Student: The target is glutaredoxin from Flavobacteriia.

Its sequence is: MKVVLYGKRGHAYSVAFKNYLKCTDVVFEYKDISIDEQASEHTKMLYGGALKVPTLFVNDKVYLTPTTDEFNSIIKELY

The starting minibinder is: NNEPLTEEEKRLAREMLNMLRSLDASVQNRELKREIRQVSRMAKKATMRKELLKVFIPFFRLLEKIAAAQ

Here is the predicted structure of the unmutated complex.
Amino acid sequence: MKVVLYGKRGHAYSVAFKNYLKCTDVVFEYKDISIDEQASEHTKMLYGGALKVPTLFVNDKVYLTPTTDEFNSIIKELY
Amino acid sequence: NNEPLTEEEKRLAREMLNMLRSLDASVQNRELKREIRQVSRMAKKATMRKELLKVFIPFFRLLEKIAAAQ
């Protein structure tokens, strides 16, 4: 199982998602799109040129700017 | 399962409180200020992992409300 979170420093919602995951036992990778060039380009492809965060990847699934309810449901399935 | 906060989790709770303090300073809406302060009290009371995890949900919803108001 592979969990990756794209976020951005200074973006409250993406930082909050990161910190939530750190309080769980979920193993995840965090990429800051403001400094990770590959993640930044990938984000533009996902959002049609926009640099939106957060983006959550769980195995082959991509969740674009998930809401609180979507995020909660996704993470509960990982327990 | 329900364990005391680790030192890292305590730092994360302090980061949440700092973010809430910043939001309180920047938000003008009285009702939103009340919600910010309520979430802050929840974060300050959390001494166990389960308690802290529960605070994240109203914190996320608060962030959504503030973003929608802009």

All structures and binding outcomes here are computed predictions, not measurements. What does the first step, E9L in the binder's helix 1, do?

Tutor: It is predicted to boost binding. The glutamate only grazes target C23, whereas leucine rests against it. A nonpolar side chain probably suits the largely nonpolar cysteine better than a charged one does. The E9L design becomes the incumbent, the best so far and the basis for the next mutation.

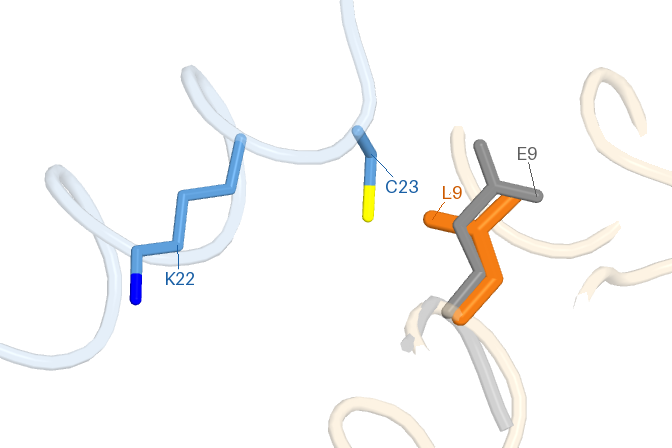
Binder mutation E9L near target K22 and C23, with the old side chain gray, the new one orange and target residues blue. Each close-up shows one of several predicted models, with close polar atoms joined by dashes; only those that persist from model to model count as bonds in the text.

Student: What about L63Q, in helix 3?

Tutor: That is predicted to diminish binding greatly. Leucine lies against target A12 and Y13, with a backbone hydrogen bond to Y13. With glutamine, the binder cannot be placed reliably on the target. I infer that a polar amide is a poor cover for that methyl group and aromatic ring. L63 stays.

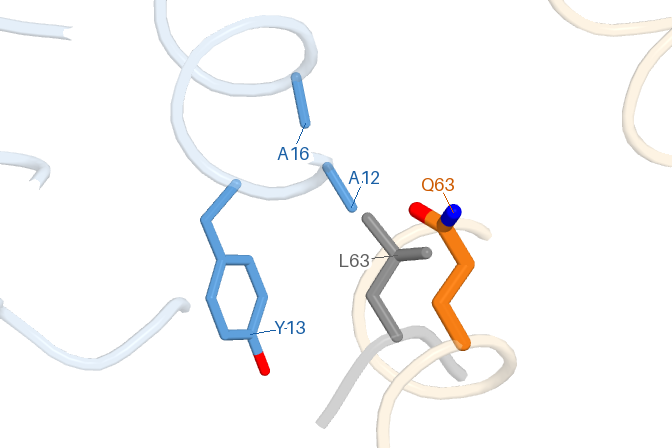
Binder mutation L63Q with target A12, Y13 and A16.

Student: And M19Q, in helix 1?

Tutor: Predicted binding is about unchanged. Methionine touches target A12 and V15, while glutamine makes no lasting contact, so that packing seems to contribute little. The incumbent keeps M19.

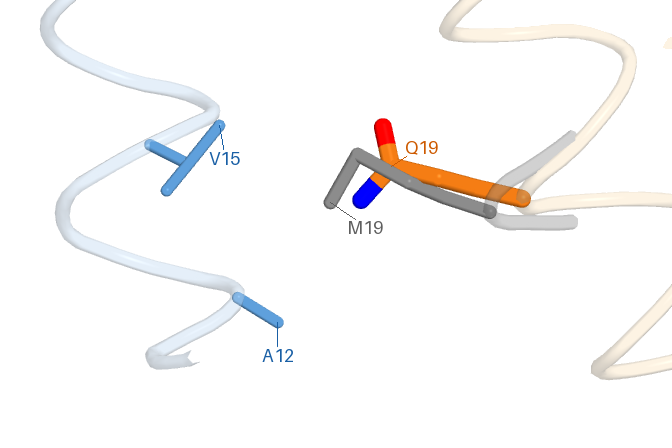
Binder mutation M19Q with target A12 and V15.

Student: How does L53I/F60N, in helix 3, fare?

Tutor: The pair is predicted to diminish binding sharply and is dropped. Binder L53 sits against target Y20 and C23, and binder F60 against target A16, F17, Y20, T68 and F71. The mutant has no dependable bound arrangement. A small, polar asparagine in that aromatic patch is a plausible cause, but isoleucine's different branching could also matter.

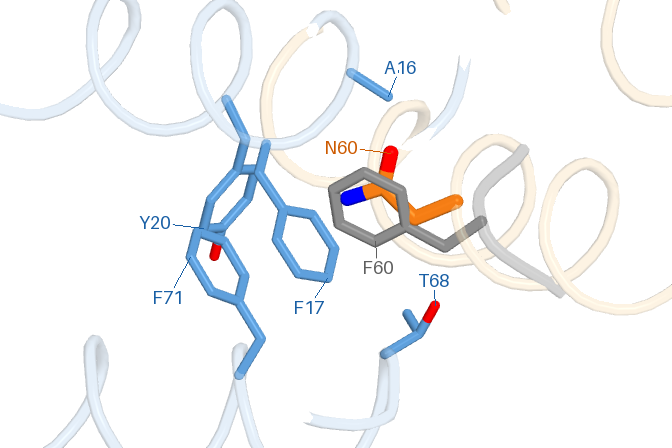
Binder mutation F60N with target A16, F17, Y20, T68 and F71.

Student: What happens with L9W/L12N, in helix 1?

Tutor: Predicted binding is greatly diminished. Binder L9 covers target C23, and binder L12 leans on target N19 and K22; after the mutations, the binder's placement is uncertain. Tryptophan may be too bulky, or asparagine may fail to replace leucine's packing. This step cannot separate the two, and both leucines stay.

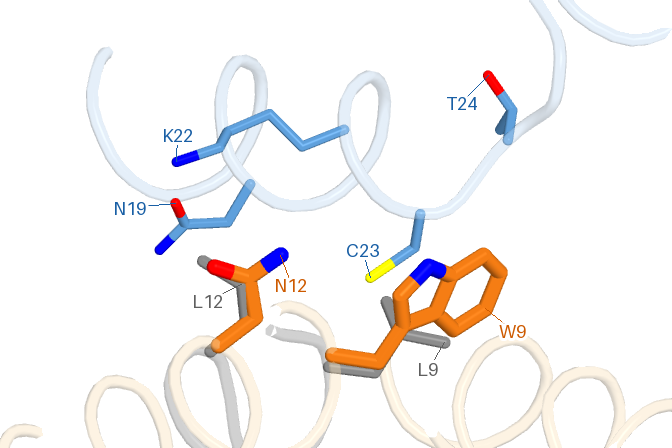
Binder mutations L9W/L12N with target N19, K22, C23 and T24.

Student: And R49K/L53D, in helix 3?

Tutor: This step is predicted to diminish binding severely, so the incumbent stands. Binder R49 forms a salt bridge with target D25 and a hydrogen bond to the backbone of target C23, while binder L53 covers target Y20 and C23. No trustworthy complex emerges for the mutant. Lysine keeps the positive charge, so I suspect the aspartate, which would be costly to bury against nonpolar surface, but neither mutation is isolated.

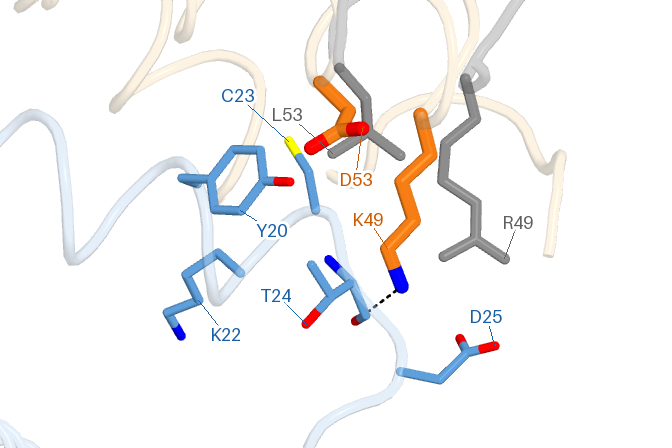
Binder mutations R49K/L53D with target Y20, K22, C23, T24 and D25.

Student: What does E15R do in helix 1?

Tutor: On its own, it is predicted to diminish binding greatly. Glutamate hydrogen-bonds to target N19, and with arginine the binder finds no clear position. Arginine cannot accept a hydrogen bond as glutamate does, and its positive charge may be unwelcome near target K18 and K22. E15 is retained.

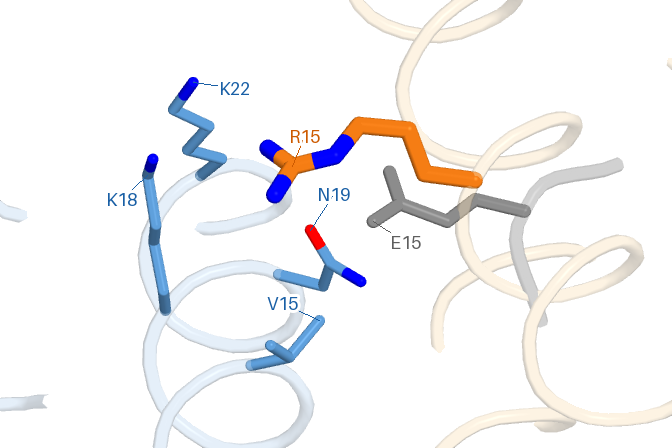
Binder mutation E15R with target V15, K18, N19 and K22.

Student: How about I57S/L63Y, in helix 3?

Tutor: Together they are predicted to diminish binding by a wide margin, and neither is kept. Binder I57 meets target N72, and binder L63 meets target A12 and Y13. The mutant complex is too uncertain to show new contacts. Serine offers less packing surface and tyrosine may crowd the leucine's site, so either could be responsible.

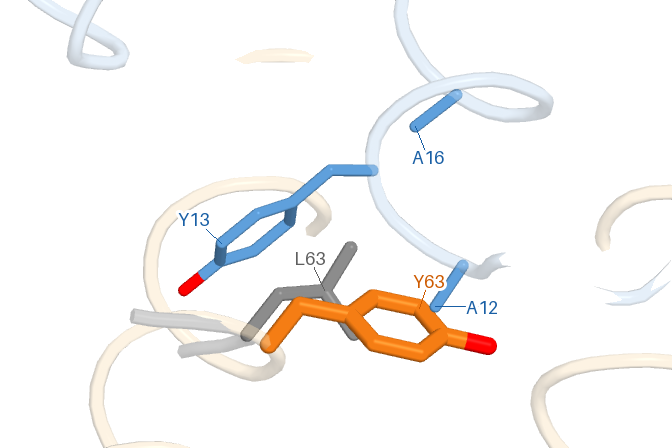
Binder mutation L63Y with target A12, Y13 and A16.

Student: Back in helix 1, what comes of M19T?

Tutor: It leaves predicted binding roughly level. Threonine gives up methionine's contacts with target A12 and V15 and forms no steady replacement, while binder F60 gains contact with target Y13. As with glutamine, this position looks tolerant. The incumbent remains as it is.

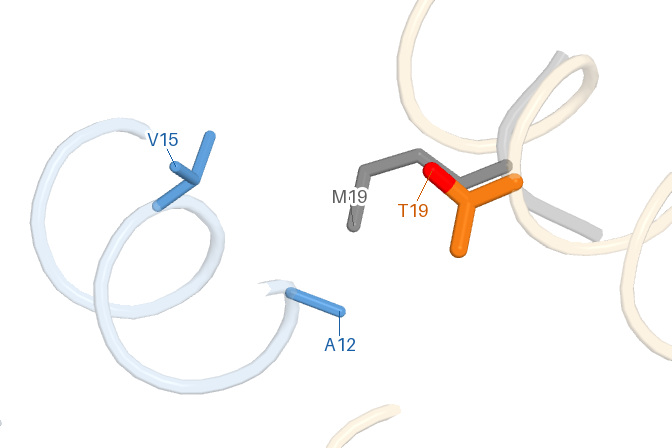
Binder mutation M19T with target A12 and V15.

Student: And E15L/L53R, across helices 1 and 3?

Tutor: That combination is predicted to diminish binding steeply and is set aside. The mutant has no reliable placement, so the explanation is inference. Leucine cannot reproduce binder E15's hydrogen bond to target N19, and arginine brings a charge to where binder L53 meets target Y20 and C23. Either or both could hurt.

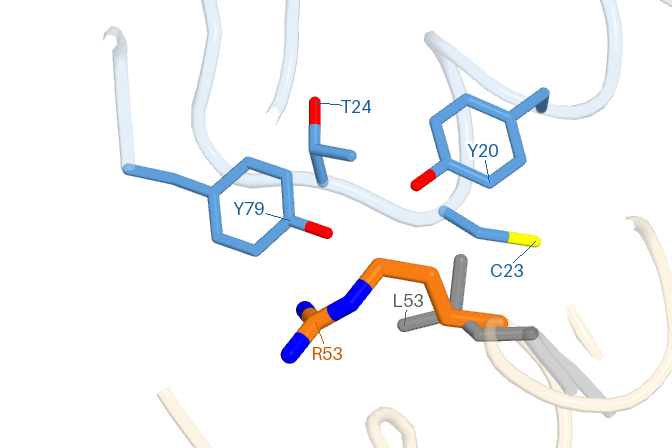
Binder mutation L53R with target Y20, C23, T24 and Y79.

Student: What about F60L, in helix 3?

Tutor: It is predicted to boost binding greatly. Leucine keeps phenylalanine's contacts with target A16, F17 and T68, loses those with Y20 and F71, and adds Y13. Binder I57 now reaches target Y20, and binder R11 is no longer close to the like charge of target K22. The smaller, still hydrophobic side chain may let the helix settle more comfortably among the target's rings. F60L joins E9L in the incumbent.

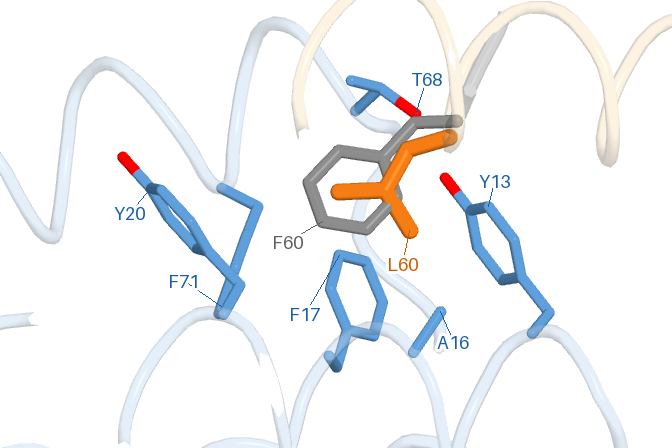
Binder mutation F60L with target Y13, A16, F17, Y20, T68 and F71.

Student: How does L63A/E64D, in the same helix, turn out?

Tutor: Predicted binding is strongly diminished, and the pair is discarded. Binder L63 covers target A12 and Y13. Binder E64 lies against target Y13 and T68 and hydrogen-bonds to both, including the T68 backbone. The mutant yields no convincing complex. Both replacements are shorter and may fall short of their partners, even though aspartate keeps the charge, but their separate effects are unknown.

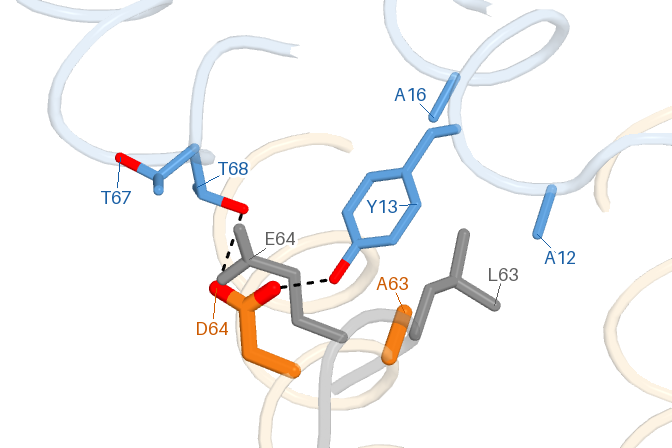
Binder mutations L63A/E64D with target A12, Y13, A16, T67 and T68.

Student: And I57E, also in helix 3?

Tutor: This mutation is predicted to diminish binding. Isoleucine touches target Y20 and N72. Glutamate stays against N72 and adds a hydrogen bond to it, but loses Y20, which binder L60 picks up. The new bond apparently does not repay the lost nonpolar packing and the cost of partly burying a charge. I57 stays.

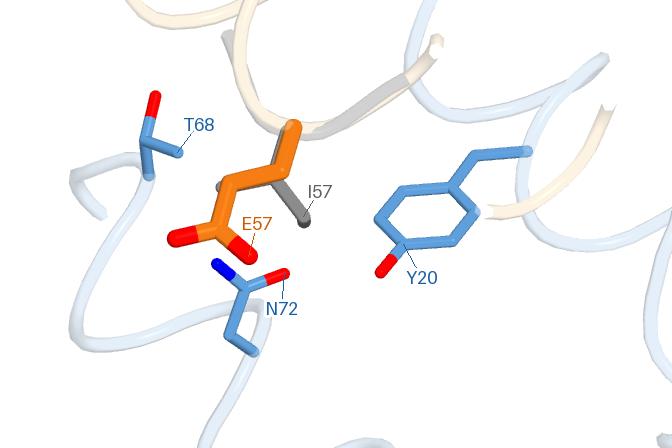
Binder mutation I57E with target Y20, T68 and N72.

Student: What does R61K do, one turn along?

Tutor: Binding is predicted to hold about steady. Like arginine, lysine rests on target T68 and forms a salt bridge with target D69, suggesting that either long, positive side chain serves. The incumbent keeps R61.

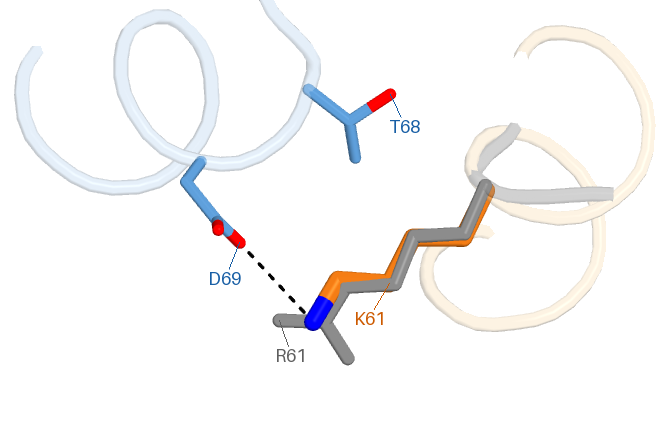
Binder mutation R61K with target T68 and D69.

Student: What about L9M/V39I, in helices 1 and 2?

Tutor: This step is predicted to boost binding, and both mutations enter the incumbent. Methionine lies against target C23 as leucine does, and binder position 39 has no steady target contact with either side chain. Elsewhere, binder L60 gains a backbone hydrogen bond to target T68, and binder E64 gains contact with target T67. However, target C23 loses its backbone hydrogen bond from binder R49 and its packing with binder L52, and binder R11 is again near target K22. These mixed shifts do not clearly explain the gain, and neither mutation can take the credit alone.

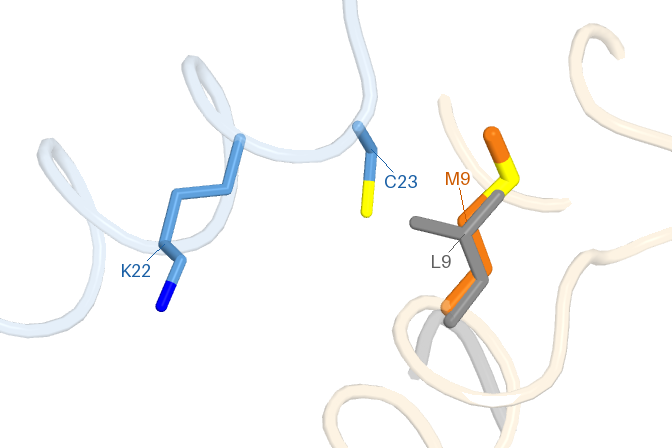
Binder mutation L9M with target K22 and C23.

Student: How does M19Q, in helix 1, fare on this incumbent?

Tutor: It makes little difference to predicted binding. Methionine now only brushes target V15, and glutamine only brushes target A12, which fits a position at the edge of the interface. M19 remains.

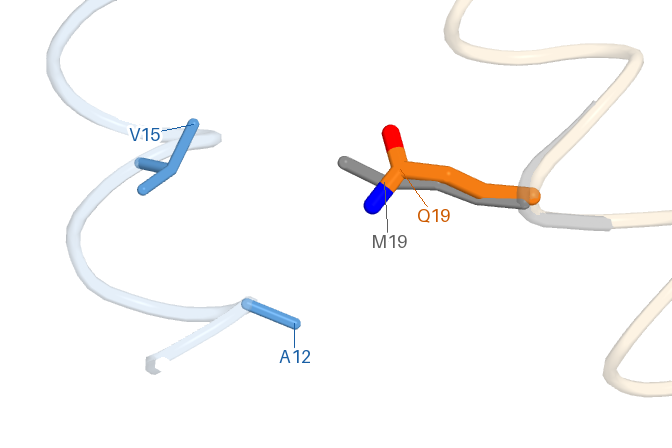
Binder mutation M19Q beside target A12 and V15.

Student: And L53K/L63R, in helix 3?

Tutor: They are predicted to diminish binding drastically and are not kept. Binder L53 nestles among target Y20, C23, T24 and Y79, and binder L63 against target A12 and Y13. With both replaced, the bound arrangement is unresolved. Long, charged side chains probably suit these largely nonpolar patches poorly, though the share of each is unknown.

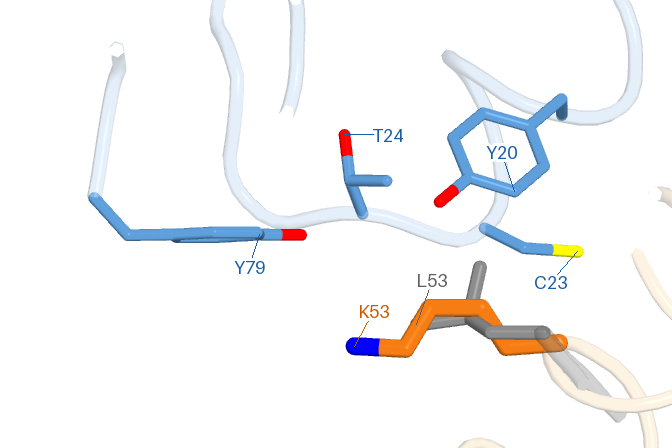
Binder mutation L53K with target Y20, C23, T24 and Y79.

Student: Which design is best overall?

Tutor: The incumbent, carrying E9M/V39I/F60L relative to the start. It is predicted to bind far better than the starting design, and its interface is modelled with confidence.

Its sequence is: NNEPLTEEMKRLAREMLNMLRSLDASVQNRELKREIRQISRMAKKATMRKELLKVFIPFLRLLEKIAAAQ

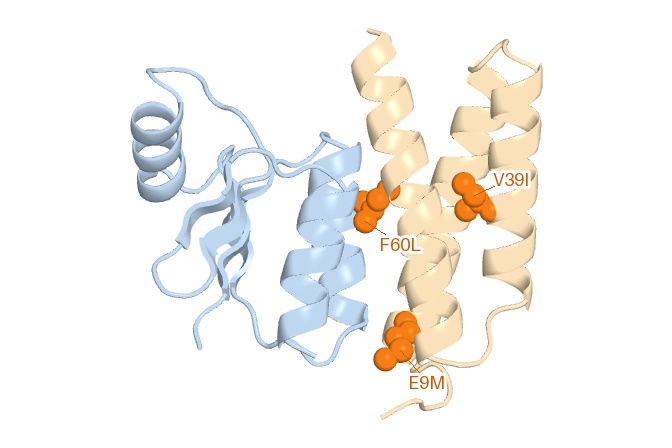
The whole final complex, with the target pale blue, the binder pale orange and the side chains changed by E9M/V39I/F60L as orange spheres.

Student: So what does this target want from a binder?

Tutor: The predictions favor a hydrophobic face on helix 3. Binder L53, F56 and I57 gather around target Y20, while binder F59, L60 and L63 cover the patch formed by target A12, Y13, A16 and F17. Leucine is much preferred to phenylalanine at binder position 60. The case for F56 and F59 rests on contacts alone, and L53 is only ever mutated alongside another residue.

Around that face, the favored design has matched polar partners: binder E15 for target N19, binder E64 for target Y13 and T68, and salt bridges from binder E8, R49 and R61 to target K22, D25 and D69, respectively. Lysine does about as well at binder position 61. In helix 1, the predictions favor leucine or methionine at position 9, joining binder L12 against target C23, while binder position 19 tolerates glutamine or threonine.

Single mutations in the binder argue against arginine at 15, glutamate at 57 and glutamine at 63. Less directly, the paired steps warn against a charge at 53, asparagine at 12 or 60, bulky rings at 9 or 63, and shortening the side chains at 63 and 64.